# Mutating a nanobody against a Micromonospora PqqD family protein

The nanobody covers a mixed surface on its target, a PqqD family protein from Micromonospora. On one side, strands and loops near the N-terminus offer hydrophobic side chains and exposed backbone. On the other lie helices and a loop bearing both charged and nonpolar residues.

Target sequence: MTRRVDVTSAVPSVRLDARLRRVGGELIVAGPDHEKAHGREPLTLSYTAEVIFRGIDGSRSLDRISDLVAADFEIPAEEIVDDVVELIDELVHAGVVEYLS

Starting nanobody sequence: QVQLVETGGGLVQTGGSLRLSCKASGRTSSINQIGWFRQAPGKERDFVAKIWWSGGSTTYADSVKGRFTISRDNASNMVYLLMNNLKPEDTAVYYCAALGYEADDYGRLEWNFYWGQGTQVTVSS

The predicted pose of the binder on its target:
């Protein structure tokens, strides 16, 4: 099971120019609004997505975030890691998160 | 709570230089990233530059790369934006902004975004 470790060693961070707000108990996140070609639609995070998002601290790898989230849901990390990778990739695409280099 | 106060704005001719300062105070140990945004009248607020509080890595918007330099004085909690070769398009209110965090008992983060009041930069032709 070492293949997943190579993919999940990346470290995400919330971008300084991300916009976060809470509406009706849900966290809504968006990248910067200055895109000339297009507006980016805000993402409304589900409960599970918000738990994942709150694990991002700019120092934890994806596998460490997965461990944190898995412990919170009392499930094996193997069962959540794909969801973590998928959400964080979506947040990078939306301009909310960036990988450190 | 983090408070940010900008100084150093003013009127300058095209091609000139200005140095903006941002004094951070309060719970500055919680700061993860700090940087500068700008907003011209009637326009969206645009990212300019940022620096990671730990390690000092920097990122710049393409429009200012090579002309602007962000730096930090560790001892004084000051962040600077040196703006060279200024253009009329750089005219805006410049805001210092910070992203800070506190971990809860389970290691999960509470993010806080802090903003200064802004300082006007006007570049005349």
């Amino acid at each position: 099971m070492t293949r997943r470790v190579d993919v999940t060693s990346a470290v995400p961070s919330v971008r300084l120019d991300a916009r976060l707000r809470r509406v009706g108990g849900e966290l809504i996140v968006a990248g910067p609004d200055h895109e000339k070609a297009h507006g980016r639609e805000p993402l409304t995070l589900s409960y599970t997505a918000e738990v994942i998002f709150r694990g991002i601290d700019g120092s934890r790898s994806l596998d460490r975030i997965s461990d944190l989230v898995a412990a919170d849901f009392e499930i094996p990390a193997e069962e959540i890691v794909d969801d973590v990778v998928e959400l964080i990739d979506e947040l990078v695409h939306a301009g909310v998160v960036e990988y450190l280099s | 709570q983090v408070q940010l106060v900008e100084t150093g704005g003013g009127l300058v001719q095209t091609g000139g230089s200005l140095r903006l300062s941002c004094k951070a105070s309060g719970r500055t140990s919680s700061i993860n990233q700090i940087g500068w945004f700008r907003q011209a009248p009637g326009k969206e607020r645009d990212f300019v530059a940022k620096i990671w509080w730990s390690g000092g890595s920097t990122t710049y918007a393409d429009s200012v790369k090579g002309r602007f330099t962000i730096s930090r004085d560790n001892a004084s909690n000051m962040v600077y934006l040196l703006m060279n070769n200024l253009k009329p398009e750089d005219t805006a209110v410049y805001y210092c902004a910070a992203l800070g965090y506190e971990a809860d008992d389970y290691g999960r983060l509470e993010w806080n975004f802090y903003w200064g009041q802004g300082t006007q930069v006007t570049v005349s032709s």

Residues are numbered sequentially along each chain, without an antibody numbering scheme. All structures and binding outcomes here are computed predictions, with no experimental measurements behind them. Each mutant is made from the best design so far and compared with it. Mutations are always in the binder, and target residues are identified as such.

## 1. Arg108Lys

With Arg108Lys, the binder's predicted hold on the target loosens greatly. In the starting design, this CDR3 arginine forms a salt bridge with target Asp72, on a helix. Lysine keeps the positive charge but has a shorter reach and lacks the flat guanidinium group. The mutant cannot be placed reliably on the target, so its contacts are unknown, but charge alone appears insufficient here. Arg108 stays.

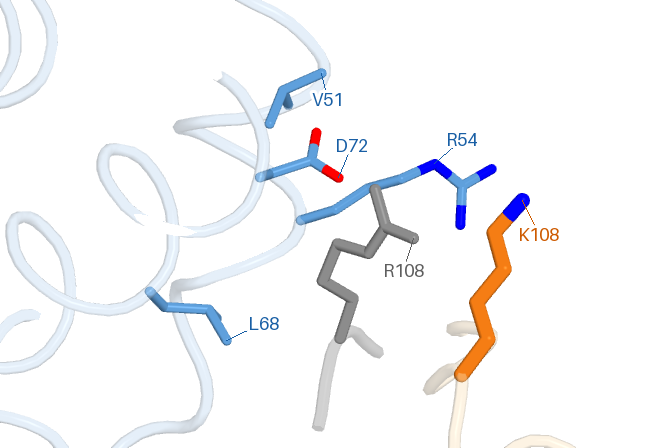
Arg108Lys laid onto the earlier design's pose, with the old side chain gray, the new one orange, and target Val51, Arg54, Leu68 and Asp72 blue. Only one of the repeated predictions is pictured each time, with dashes for its possible hydrogen bonds; the description keeps to bonds found in a majority of the models.

## 2. Lys50Asp

For Lys50Asp, the predicted outcome is a large loss of affinity. Lys50, in CDR2, rests against target Leu16 and forms a salt bridge with target Glu98. The mutant has no dependable binding geometry. Aspartate probably both shortens the nonpolar contact and turns attraction to the glutamate into repulsion. The mutation is dropped.

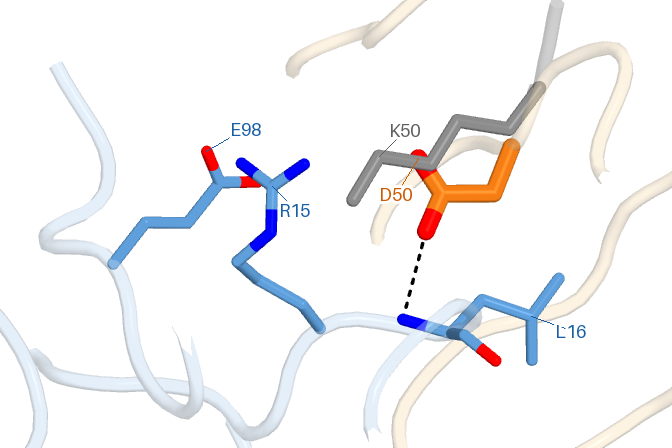
Lys50Asp with target Arg15, Leu16 and Glu98.

## 3. Phe113Ile

After Phe113Ile, the binder is expected to show far lower affinity than the best design so far. The CDR3 phenylalanine lies against target Leu16 and Leu20, and with isoleucine the model does not settle on a complex. Both side chains are hydrophobic, which suggests that shape matters: a branched chain may fit poorly where a flat ring sat. Phe113 stays.

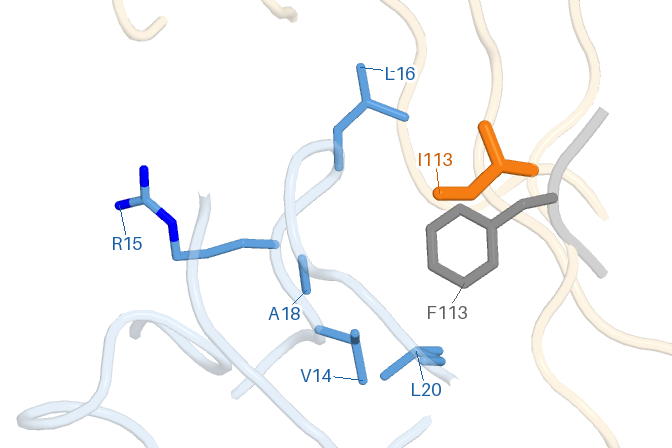
Phe113Ile with target Val14, Arg15, Leu16, Ala18 and Leu20.

## 4. Gln33Leu

Under Gln33Leu, predicted binding is much worse. Gln33, in CDR1, hydrogen-bonds to target Ser13 and to the backbone of target Val14 and Leu16, and also leans against Leu16. The mutant's position on the target is uncertain. A leucine side chain cannot form hydrogen bonds, so it would probably leave those polar groups covered but without partners. The mutation is discarded.

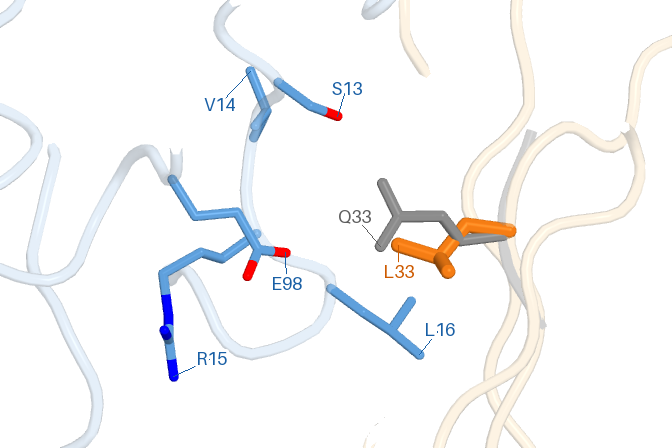
Gln33Leu laid onto the earlier design's pose, with target Ser13, Val14, Leu16 and Glu98.

## 5. Asn32Met

With Asn32Met, the modelled hold on the target weakens sharply. This CDR1 asparagine only grazes target Ser13 and Asp57, and the mutant yields no trustworthy complex. Such light contacts do not explain so large a loss, although asparagine may help shape the loop that presents binder Gln33. Asn32 is retained.

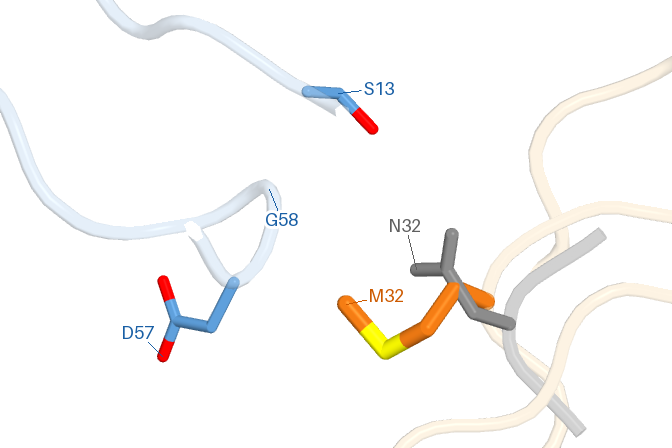
Asn32Met with target Ser13, Asp57 and Gly58.

## 6. Phe113Val

Phe113Val gives a predicted loss of affinity. Valine replaces the ring that contacts target Leu16 and Leu20, and the binding mode again becomes uncertain. Like isoleucine, valine branches close to the backbone and probably covers this patch poorly. Nothing in the contacts shows why its penalty is milder. Phe113 stays.

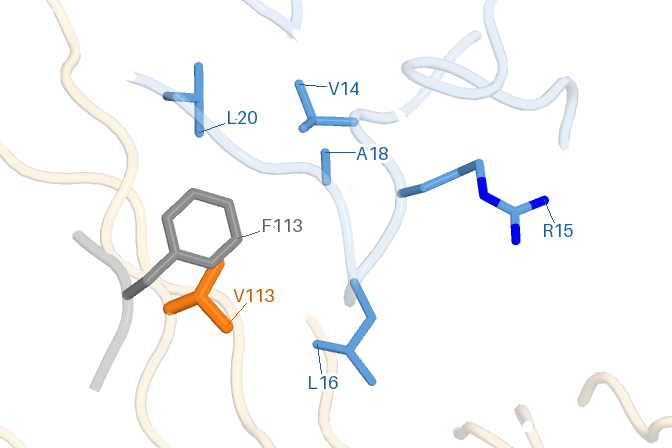
Phe113Val with target Val14, Arg15, Leu16, Ala18 and Leu20.

## 7. Tyr106Phe

After Tyr106Phe, the binder is expected to roughly match the best design so far in affinity. Neither ring at this CDR3 position makes lasting contact with the target, which fits the small effect of removing the hydroxyl. Binder Glu110 gains a salt bridge with target Arg22, without evident benefit. The mutation is not carried forward.

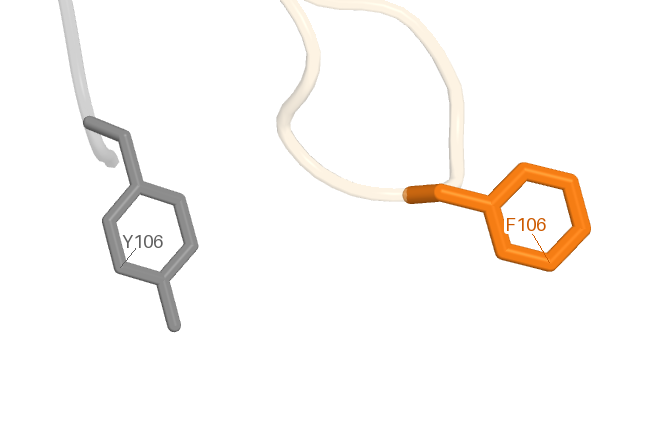
Tyr106Phe with the old binder laid onto the new pose and no target residue close enough to be drawn.

## 8. Gly107Arg

Under Gly107Arg, predicted binding is essentially unaffected. The CDR3 glycine brushes target Arg60 and Leu68, whereas the arginine makes only glancing contact with target Arg54. The position seems to have room for a long side chain, but this one finds no firm partner. Gly107 is retained.

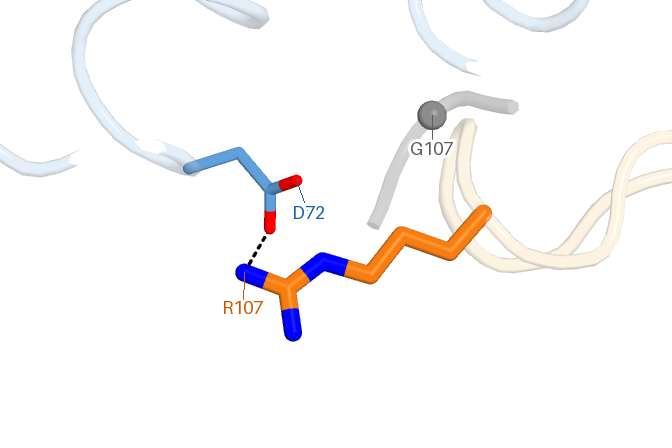
Gly107Arg with the old binder laid onto the new pose, shown with target Asp72.

## 9. Lys50Asn

With Lys50Asn, the binder's computed hold on the target loosens. Asparagine lacks the charge that paired with target Glu98 and the long chain that lay against target Leu16, and the mutant cannot be positioned with confidence. The loss is smaller than with aspartate, consistent with a neutral group giving up the attraction without adding repulsion. Lys50 stays.

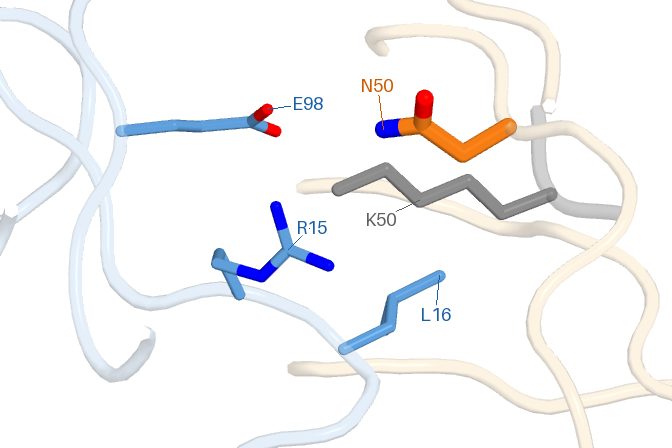
Lys50Asn with target Arg15, Leu16 and Glu98.

## 10. Arg108Leu

For Arg108Leu, the predicted outcome is a gain of affinity. The salt bridge with target Asp72 gives way to side-chain packing against target Val51, Arg54 and Leu68, all on helices. Elsewhere, binder Glu110 gains a salt bridge with target Arg22, and binder Gln33 loses its hydrogen bond to the target Leu16 backbone.

The Arg22 bridge also appeared with Tyr106Phe to no advantage, so the new packing is the likelier cause. Taken with the lysine result, this suggests that the site rewards nonpolar fit more than positive charge. This mutant becomes the best design so far.

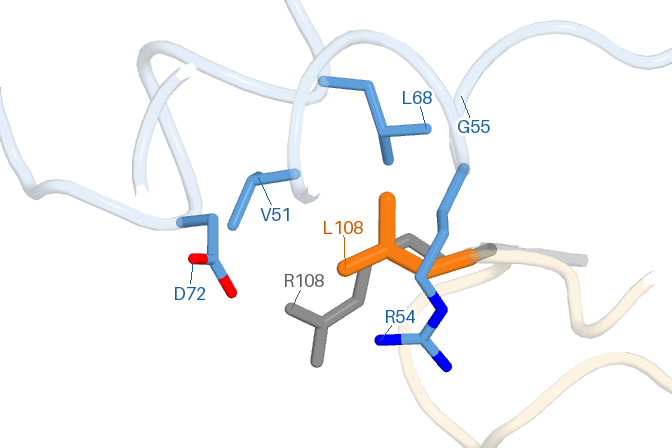
Arg108Leu with target Val51, Arg54, Gly55, Leu68 and Asp72.

## 11. Phe113His

After Phe113His, the binder is predicted to gain affinity over the best design so far. In that design, phenylalanine contacts target Leu16, Ala18 and Leu20. Histidine stays against Leu20 and hydrogen-bonds to the backbone of Leu16 and Ala18. Binder Gln33 regains its bond to the target Leu16 backbone but loses the one to target Ser13.

Unlike isoleucine and valine, histidine preserves a flat ring, and its nitrogens probably add value by satisfying the loop's exposed backbone. The mutation is carried forward.

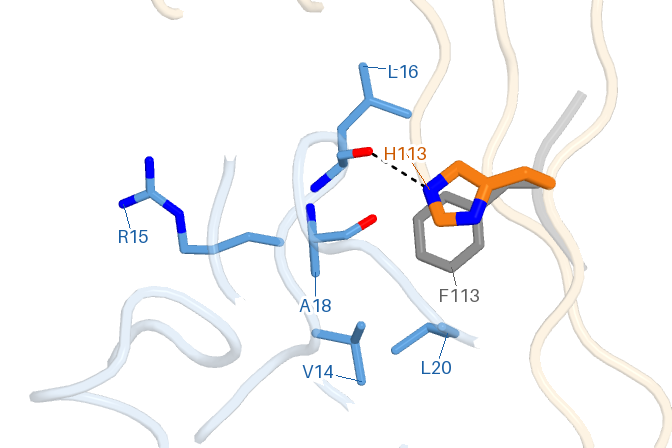
Phe113His with target Val14, Arg15, Leu16, Ala18 and Leu20.

## 12. Leu109Tyr

Under Leu109Tyr, modelled binding is worse. Leu109, in CDR3, hydrogen-bonds through its backbone to target Arg54, including that residue's own backbone, and its side chain meets target Asp57. Tyrosine preserves these contacts, but neighboring binder Leu108 loses touch with target Val51. The bulkier ring may nudge the loop out of its best fit. Leu109 stays.

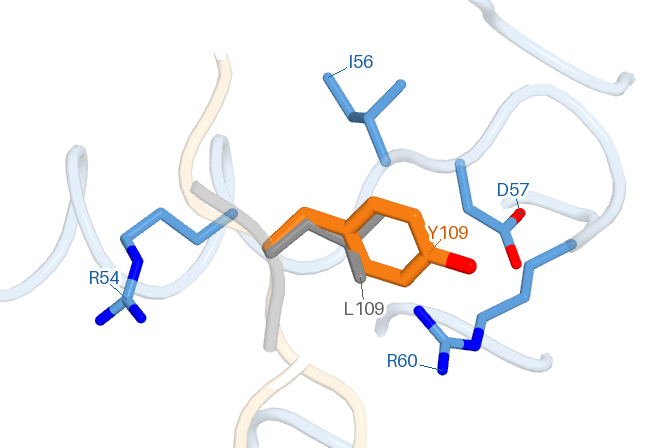
Leu109Tyr with target Arg54, Ile56, Asp57 and Arg60.

## 13. Leu109Pro

With Leu109Pro, the predicted hold on the target loosens greatly. The backbone hydrogen bonding to target Arg54 and the contact with target Asp57 disappear, and the binder shifts. Proline instead lies against Arg54 and hydrogen-bonds through its backbone to target Arg22.

Binder Lys50 gains bonds to target Ser13 and the Val14 backbone, while binder Trp52 trades target Leu100 for Asp57 and binder Gln33 loses the target Leu16 backbone. Proline has no backbone NH and restricts the chain, which probably breaks the pairing with Arg54. The mutation is dropped.

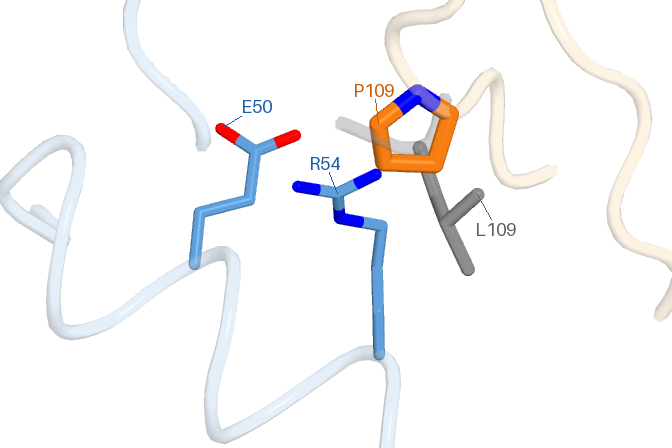
Leu109Pro with the old binder laid onto the new pose, shown with target Glu50 and Arg54.

## 14. Trp52Phe

Trp52Phe gives a predicted gain of affinity. The CDR2 tryptophan contacts target Ser13 and Leu100, whereas phenylalanine keeps only Leu100. No new contact accounts for the gain, though the smaller ring may sit more easily beside the target's strand. This mutant becomes the best design so far.

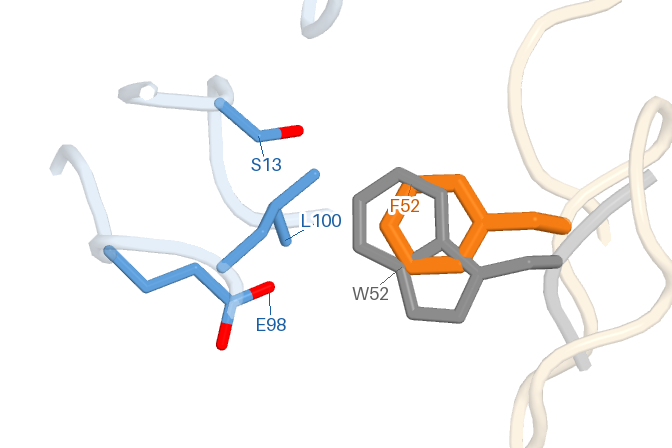
Trp52Phe with target Ser13, Glu98 and Leu100.

## 15. Leu109Val

After Leu109Val, the binder is expected to show higher affinity than the best design so far. The backbone hydrogen bonding to target Arg54 persists, and the side-chain contact moves from target Asp57 to Arg54. Binder Tyr101 now lies against Asp57 and hydrogen-bonds to its backbone, and binder Gln33 recovers its bond to target Ser13. The shorter valine plausibly makes room for Tyr101. The mutation is carried forward.

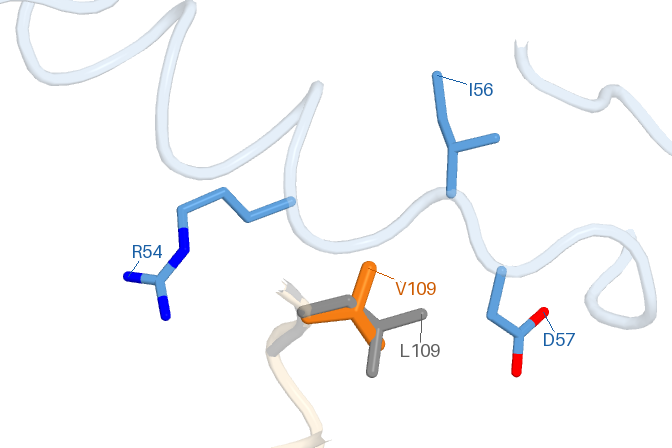
Leu109Val with target Arg54, Ile56 and Asp57.

## 16. Val109Lys

Under Val109Lys, predicted binding is worse. Lysine keeps the backbone bonding to target Arg54, but its side chain moves to target Asp57 and brings a positive charge near target Arg60. Binder Tyr101 loses its contacts with Asp57, and binder Gln33 its bond to target Ser13. Crowding and charge repulsion may both contribute. Val109 stays.

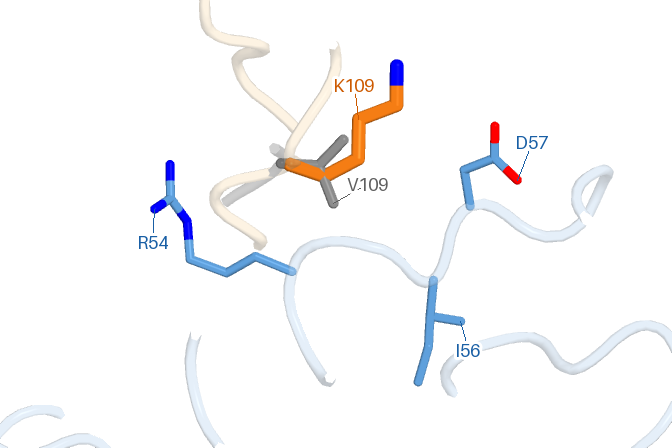
Val109Lys with target Arg54, Ile56 and Asp57.

## 17. Val109Gln

With Val109Gln, the computed hold on the target weakens greatly. Glutamine retains valine's contacts with target Arg54 and also reaches target Asp57. Binder Tyr101 and Trp111 lose their hydrogen bonds to the backbone of target Asp57 and Ile56, respectively, while binder Phe52 gains contact with target Ser13. Glutamine is neutral, so length seems to be a liability even without charge. Val109 is retained.

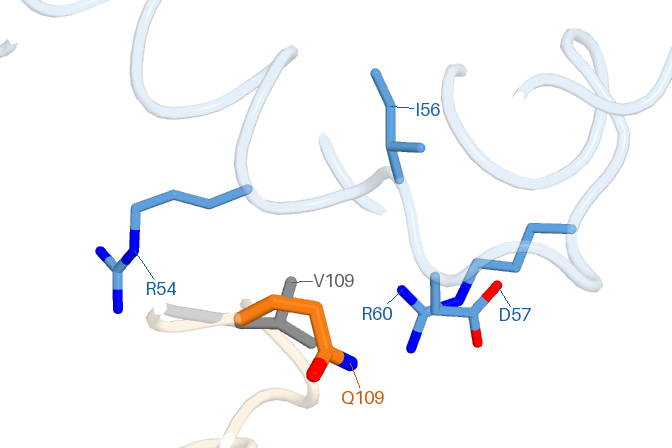
Val109Gln with target Arg54, Ile56, Asp57 and Arg60.

## 18. Leu99Glu

For Leu99Glu, the predicted outcome is a large loss of affinity. Leu99, in CDR3, nestles against target Val14 and Leu16, but glutamate keeps only Leu16. Binder Gln33 and Tyr101 also lose their hydrogen bonds to the backbone of target Leu16 and Asp57, respectively. An unpaired carboxylate on this hydrophobic patch probably pays a high price for shedding water. The mutation is discarded.

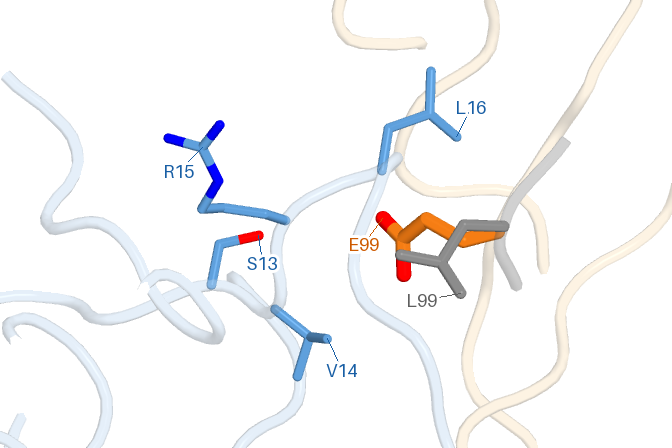
Leu99Glu with target Ser13, Val14, Arg15 and Leu16.

## The final design

The best design overall is mutant 15, which combines Trp52Phe, Arg108Leu, Leu109Val and Phe113His. Its interface is modelled with confidence, and its predicted binding is far better than that of the starting nanobody.

Final sequence: QVQLVETGGGLVQTGGSLRLSCKASGRTSSINQIGWFRQAPGKERDFVAKIFWSGGSTTYADSVKGRFTISRDNASNMVYLLMNNLKPEDTAVYYCAALGYEADDYGLVEWNHYWGQGTQVTVSS

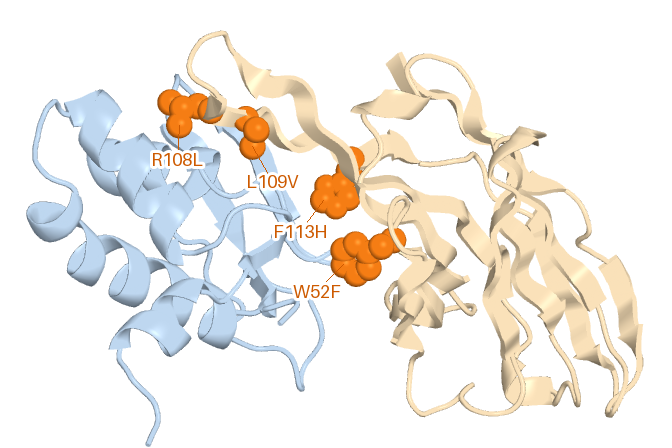
The whole final complex, with the target pale blue, the binder pale orange, and side chains that differ from the start as orange spheres.

## What this target wants from a binder

Along the target stretch from Ser13 to Leu20, the predictions favor nonpolar cover combined with hydrogen bonds to exposed backbone. Binder Leu99 supplies hydrophobic packing, Gln33 a polar amide, and His113 a flat ring that does both jobs. Nearby, they favor a long, positive side chain at binder position 50 for target Glu98, and phenylalanine over tryptophan at position 52, against target Leu100.

Around target Arg54, they favor leucine at binder position 108, against target Val51 and Leu68. Position 109 does best with a compact valine that keeps the backbone paired with Arg54 and appears to leave target Asp57 to binder Tyr101. Binder Trp111 contacts target Val14, Phe53, Ile56 and Asp57, and binder Asp104 and Glu110 form salt bridges with Arg54, although none of these binder residues was mutated.

On the binder, the predictions argue against methionine at 32, leucine at 33, a short neutral or acidic residue at 50, glutamate at 99, lysine at 108, proline or long or bulky side chains at 109, and isoleucine or valine at 113. The substitutions tried at 106 and 107 make little predicted difference.